# Shaping a minibinder for a histidine phosphatase family protein

A loop tryptophan, with prolines and charged residues nearby, marks the site on this target, a histidine phosphatase family protein from Actinomycetota. All structures and outcomes here are model predictions, and experiments might disagree.

Target: MSRSAVIYLVRHSKAGERRVWTGEDIDRPLSKTGWKQSKAVAARLAKKQVTSLHSSPYVRCRQTLEPLGELLGLEVQEDKRLLEDEPFEPVLEMLTDVPDGAVLCSHGDIIPAVIQALVRRGMEVETPPDWRKASVWVLRRKGDRITKGKVWPPPTLSAKSVKNAKK

Starting binder: SPYGFLTPEEEAEMLERVILQVADELENPDTRELRRLATGDAIAAYARKLMGVTLAWLRQKKAR

Each step makes swaps in the baseline, the best binder so far, and only improvements carry forward.

## Leucine 34 to proline, threonine 54 to glutamate

How do these swaps affect the bound state?

It is predicted to be stabilised, so both enter the baseline. Glu54 rests against target Pro129, which threonine only grazes, and the binder repositions. Position 34 makes no lasting contact either way. Longer reach or a stiffer loop could explain the gain.

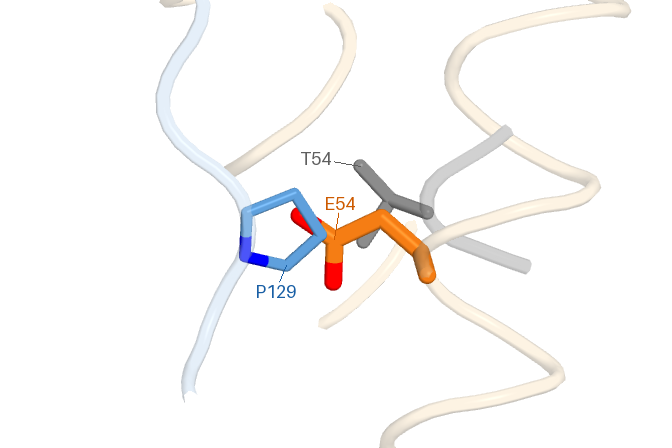
Threonine 54 to glutamate beside target Pro129, with the old side chain grey, the new orange and the target blue. Each close-up shows one of several predicted models, with close polar atoms joined by dashes; only those that persist from model to model count as bonds in the text.

## Alanine 47 to methionine, glutamate 54 to tryptophan, glutamine 60 to arginine

Is this step deleterious to binding?

No, it is predicted to be roughly neutral, and the baseline stands. Trp54 adds contact with target Pro128, Arg60 forms salt bridges with target Glu124 and Glu126, and position 47 stays uninvolved. The extra contacts bring no evident advantage.

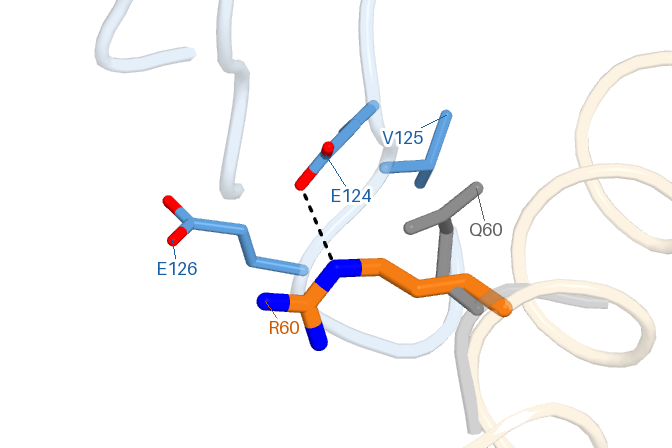
Glutamine 60 to arginine near target Glu124, Val125 and Glu126.

## Aspartate 30 to asparagine, proline 34 to isoleucine, valine 53 to leucine

Is this combination affinity-enhancing, affinity-reducing or affinity-neutral?

Affinity-reducing, as modelled. Leu53 keeps target Gln116 and Trp131 but loses valine's contacts with Ile115, Val119, Val125 and Pro129, suggesting a poorer fit. Position 30 trades target Lys14 for His12 and Arg28, while Ile34 finds no partner.

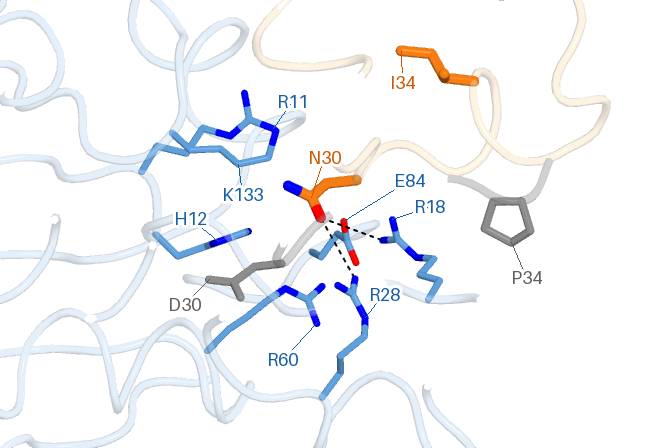
Aspartate 30 to asparagine and proline 34 to isoleucine near target His12 and Arg28, with the old binder overlaid on the new pose.

## Arginine 36 to serine, arginine 64 to lysine

Is the binder likely to become stickier?

No, it is predicted to be less sticky. Short Ser36 gives up arginine's hydrogen bond to the target's Gly108 backbone and its packing against Asp109. Lys64 gains a salt bridge to target Glu124, apparently without compensating.

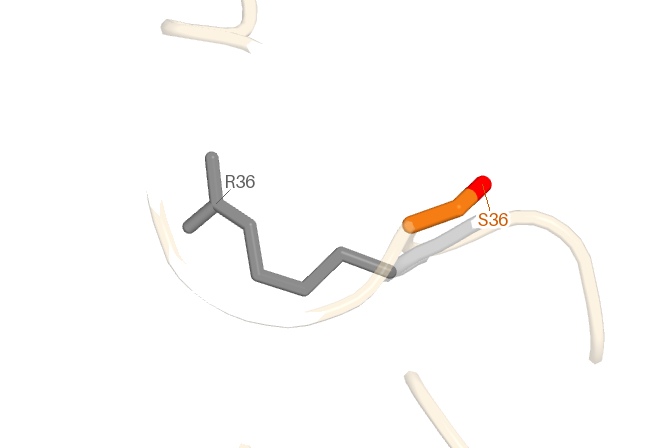
Arginine 36 to serine, with the old binder overlaid on the new pose.

## Proline 2 to glutamate, glutamine 21 to aspartate, glycine 52 to alanine

What happens to the bound state?

It is computed to be more stable, and these swaps join the baseline. Ala52 meets target Gln116, and alanine generally supports a helix better than glycine, so it plausibly contributes. Asp21 largely loses glutamine's contact with target Trp131, and position 2 remains outside the interface.

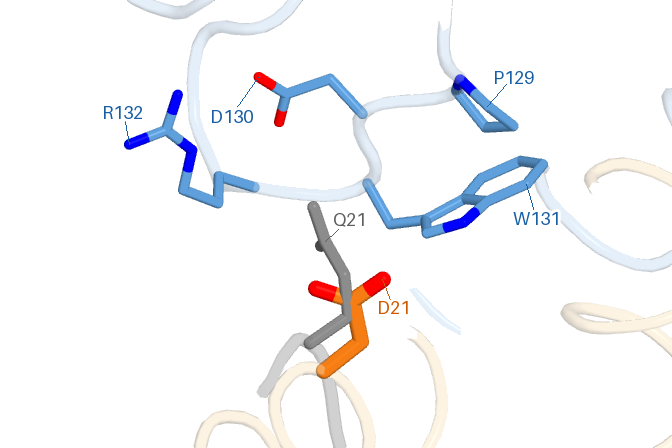
Glutamine 21 to aspartate near target Trp131 and Arg132.

## Leucine 15 to glutamate, isoleucine 19 to arginine, aspartate 21 to phenylalanine

Do these swaps harm binding?

Yes, predicted binding weakens. Phe21 lies against target Trp131 and Arg132, but binder Arg36 leaves target Gly108 and Asp109. Positions 15 and 19 have no regular target partners, so charging these hydrophobic positions may disturb the binder's own fold.

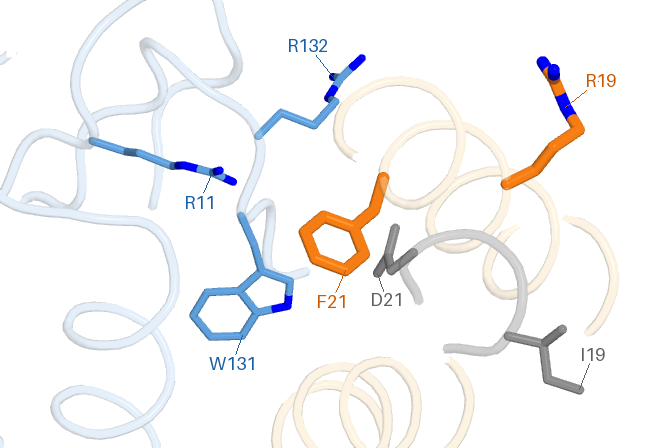
Aspartate 21 to phenylalanine and isoleucine 19 to arginine, with target Arg11, Trp131 and Arg132.

## Aspartate 21 to arginine, tyrosine 46 to phenylalanine, glutamate 54 to tyrosine

Does affinity rise, fall or hold?

Computed affinity falls sharply. Arg21 sits beside target Arg132, where like charges may repel. Phe46 settles against target Pro112 and Tyr54 keeps Pro129, but binder Trp57 loses that same Pro129.

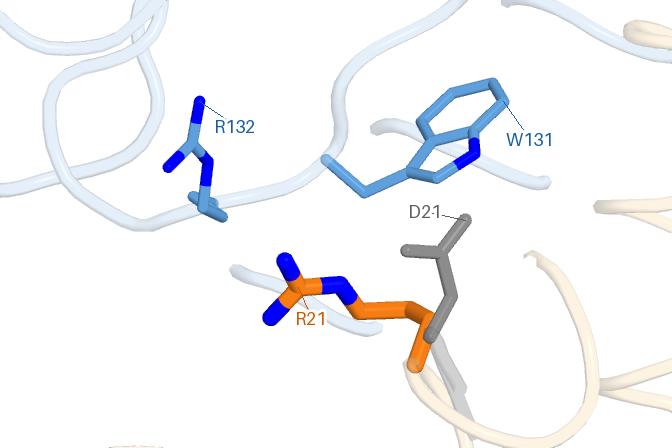
Aspartate 21 to arginine near target Trp131 and Arg132.

## Leucine 20 to glutamine, aspartate 21 to phenylalanine, glutamate 27 to arginine

Should this binder be stickier?

Yes, it is predicted to be, and it becomes the baseline. Phe21 again meets target Trp131 and Arg132, whose flat side-chain groups suit an aromatic ring. Binder Thr31, Arg35 and Tyr46 gain hydrogen bonds to target Glu84, Asp85 and Gly108, respectively. Phe21 also appears in an earlier losing step, so its companions matter, although neither Gln20 nor Arg27 holds a target contact.

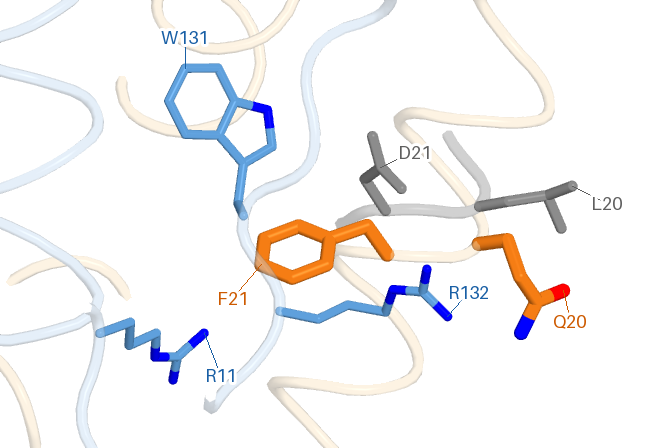
Aspartate 21 to phenylalanine and leucine 20 to glutamine, with target Arg11, Trp131 and Arg132.

## Proline 29 to alanine, tyrosine 46 to proline, glutamate 54 to valine

How does the bound state respond?

It is strongly destabilised in the model. Ala29 loses target Arg18, while Val54 retains Pro129. Pro46 exchanges tyrosine's bond to target Gly108 for contacts with Pro112 and Trp131, and may distort the binder's second helix.

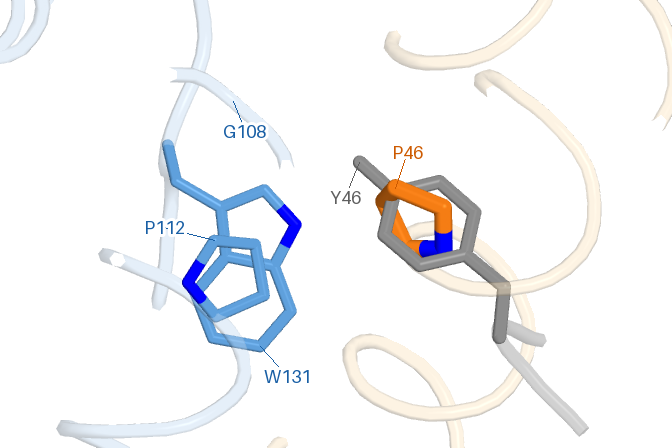
Tyrosine 46 to proline near target Gly108, Pro112 and Trp131.

## Arginine 35 to alanine, tyrosine 46 to alanine, valine 53 to tyrosine

Is this combination deleterious?

Yes, predicted binding suffers greatly. The alanines lose the hydrogen bonds to target Asp85 and Gly108. Tyr53, perhaps too bulky for valine's niche, drops target Ile115 and Val125 as the binder moves.

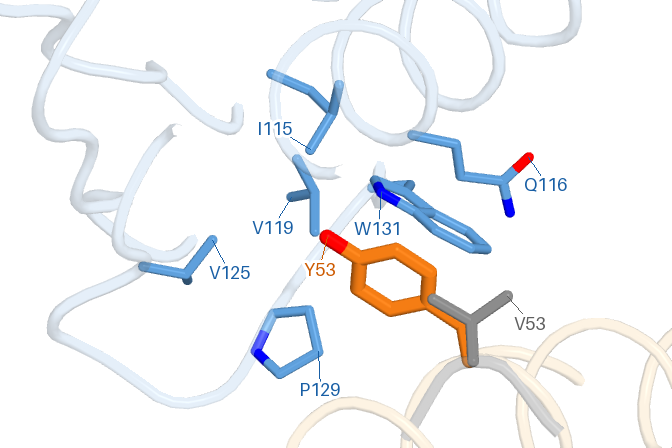
Valine 53 to tyrosine near target Ile115, Gln116 and Trp131, with the old binder overlaid on the new pose.

## Glutamate 25 to aspartate, leucine 50 to isoleucine, glutamate 54 to serine

How would you categorise the effect on affinity?

Strongly affinity-reducing, by prediction. Ile50 loses target Pro112, and Ser54 scarcely reaches Pro129. Asp25 keeps the salt bridge to target Arg11, but binder Asp30 loses Arg11 and His12. Even conservative swaps may upset the spacing.

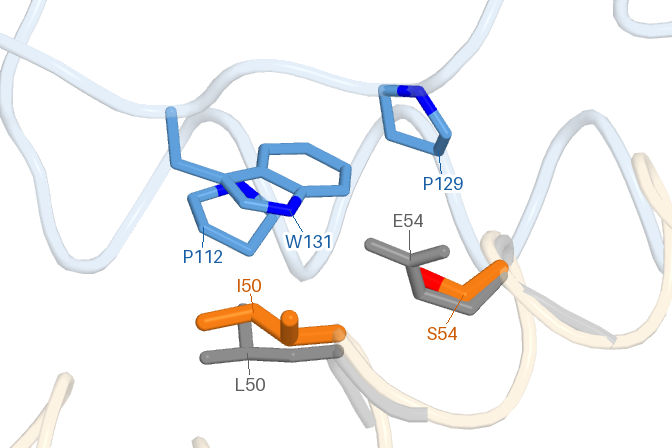
Leucine 50 to isoleucine and glutamate 54 to serine near target Pro112, Pro129 and Trp131.

## Proline 29 to alanine, arginine 35 to leucine, alanine 52 to tyrosine

Is a tighter grip likely?

No, a looser one is expected. Tyr52 adds target Val119 and Arg120, but Ala29 releases target Arg18, and Leu35 trades bonds to Asp85 for packing against Gly108 and Asp109. The loop's losses may outweigh the helix's gains.

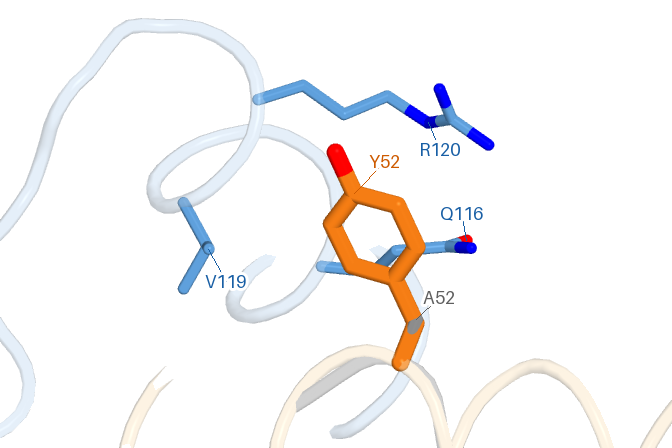
Alanine 52 to tyrosine near target Gln116, Val119 and Arg120.

## Phenylalanine 21 to glutamine, valine 53 to tyrosine, glutamate 54 to tyrosine

What is the impact on the bound state?

It is predicted to be destabilised. Gln21 replaces aromatic packing with hydrogen bonds to the target backbone at Pro129 and Trp131, and Tyr54 keeps Pro129. Tyr53 again forfeits target Ile115 and Val125, consistent with a preference for valine.

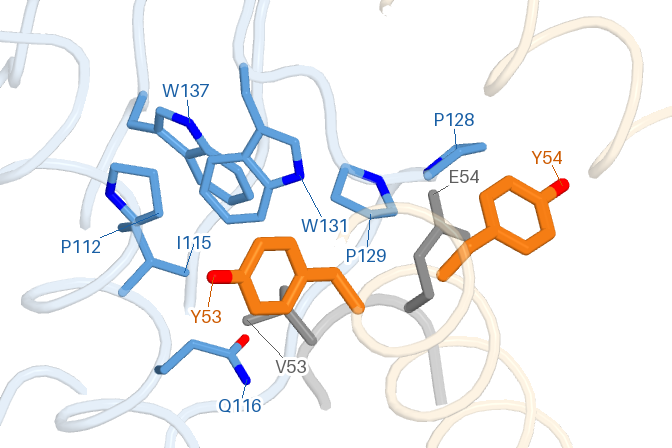
Valine 53 to tyrosine and glutamate 54 to tyrosine near target Pro112, Pro129 and Trp131.

## Glutamate 25 to arginine, aspartate 30 to serine, glutamine 60 to arginine

Does binding suffer?

Yes, severely in the prediction. The variant cannot be placed reliably, so its contacts are unknown. Removing both acids that pair with target Arg11, and making one position positive, is a plausible cause.

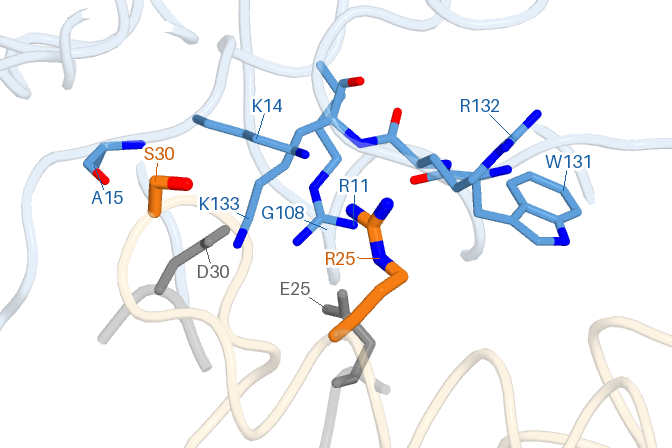
Aspartate 30 to serine and glutamate 25 to arginine near target Arg11 and Lys133, with the variant overlaid on the baseline pose.

## Glutamate 25 to isoleucine, tyrosine 46 to phenylalanine

Is affinity enhanced, reduced or unchanged?

Modelled affinity is greatly reduced. Ile25 touches target Gly108 but cannot form a salt bridge with Arg11. Phe46 meets target Pro112 but, lacking a hydroxyl, loses the bond to Gly108. Either polar loss could matter.

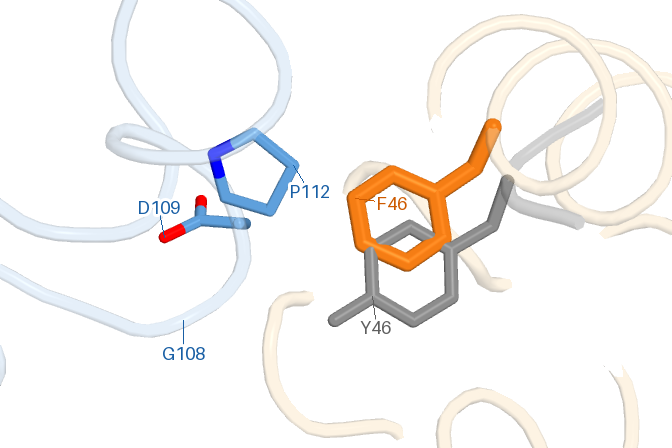
Tyrosine 46 to phenylalanine near target Gly108, Asp109 and Pro112.

## Threonine 31 to phenylalanine, leucine 50 to phenylalanine

Are these rings likely to add stickiness?

No, the binder is predicted to be far less sticky. Phe31 loses threonine's hydrogen bond to target Glu84 and only brushes Asp109. Phe50 keeps target Pro112 and Trp131, so the contacts point toward the loop, without clearing Phe50.

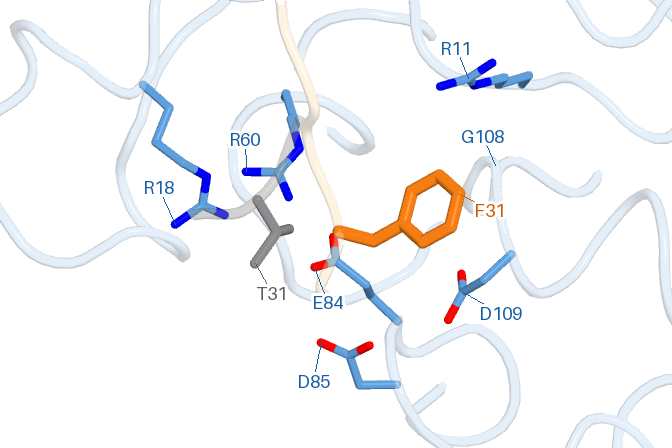
Threonine 31 to phenylalanine near target Glu84, Asp85 and Asp109.

## Phenylalanine 21 to glutamine, proline 34 to leucine, glutamate 54 to threonine

How does the bound state fare?

It is computed to be much less stable. Gln21 keeps target Trp131 but loses Arg132, and Thr54 only skims Pro129. Leu34 reaches target Gly108, yet the loop's hydrogen bonds from Pro29 and Thr31 disappear, possibly because proline at 34 no longer restrains it.

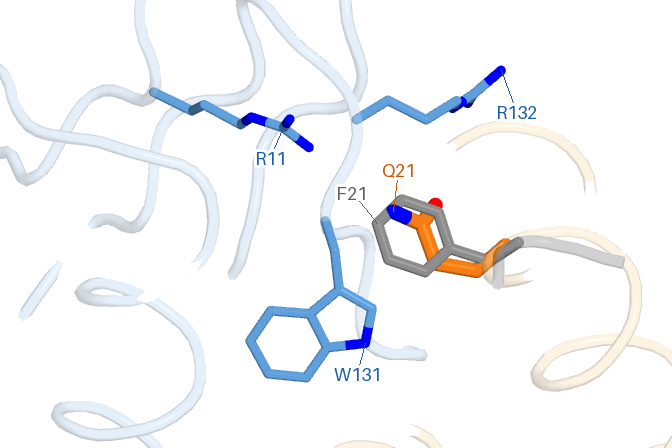
Phenylalanine 21 to glutamine near target Arg11, Trp131 and Arg132.

## Phenylalanine 21 to methionine, glutamate 25 to aspartate, arginine 32 to isoleucine

Are these swaps deleterious?

Yes, predicted binding is far weaker. Met21 retains target Trp131 and Arg132, and position 32 still only grazes Arg18. Asp25 again holds target Arg11 while binder Asp30 loses Arg11 and His12, hinting that the shorter acid displaces the loop.

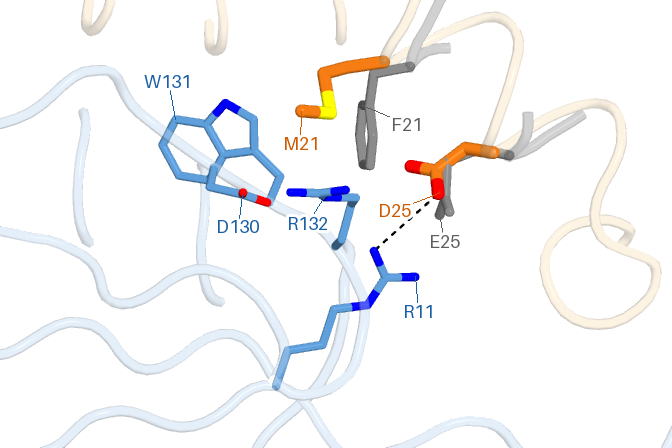
Phenylalanine 21 to methionine and glutamate 25 to aspartate near target Arg11, Trp131 and Arg132.

## What this target wants from a binder

The best design, predicted to bind far better than the start, carries Glu2, Gln20, Phe21, Arg27, Pro34, Ala52 and Glu54.

Final binder: SEYGFLTPEEEAEMLERVIQFVADELRNPDTREPRRLATGDAIAAYARKLMAVELAWLRQKKAR

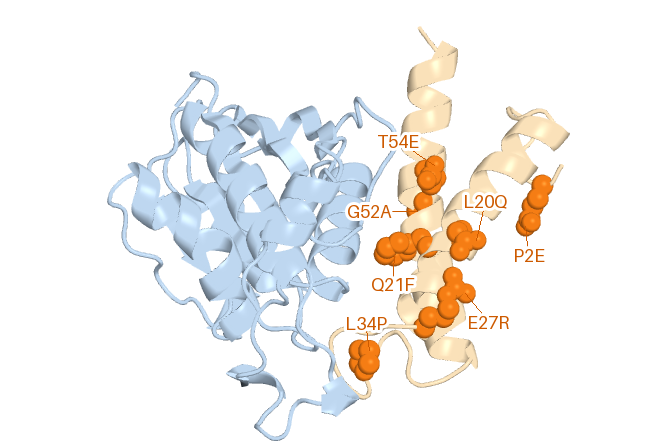
The final complex, with the target pale blue, the binder pale orange and changed side chains as orange spheres.

Because swaps come in groups, individual preferences are inferences. Around target Pro129 and Trp131, the predictions favour close packing from aromatic Phe21, aliphatic Leu50, compact Val53 and long Glu54. Binder Trp57, never swapped, covers target Val125 and Thr127 through Pro129.

In the charged region, they favour binder Glu25 and Asp30 facing target Arg11, with Pro29 against target Arg18. Polar Thr31, Arg35, Arg36 and Tyr46 engage target Glu84, Asp85 and Gly108.

The predictions disfavour combinations that enlarge binder Val53, shorten Glu25, remove either acid facing target Arg11, put arginine at 21, charge positions 15 and 19, or strip Tyr46 of its hydroxyl.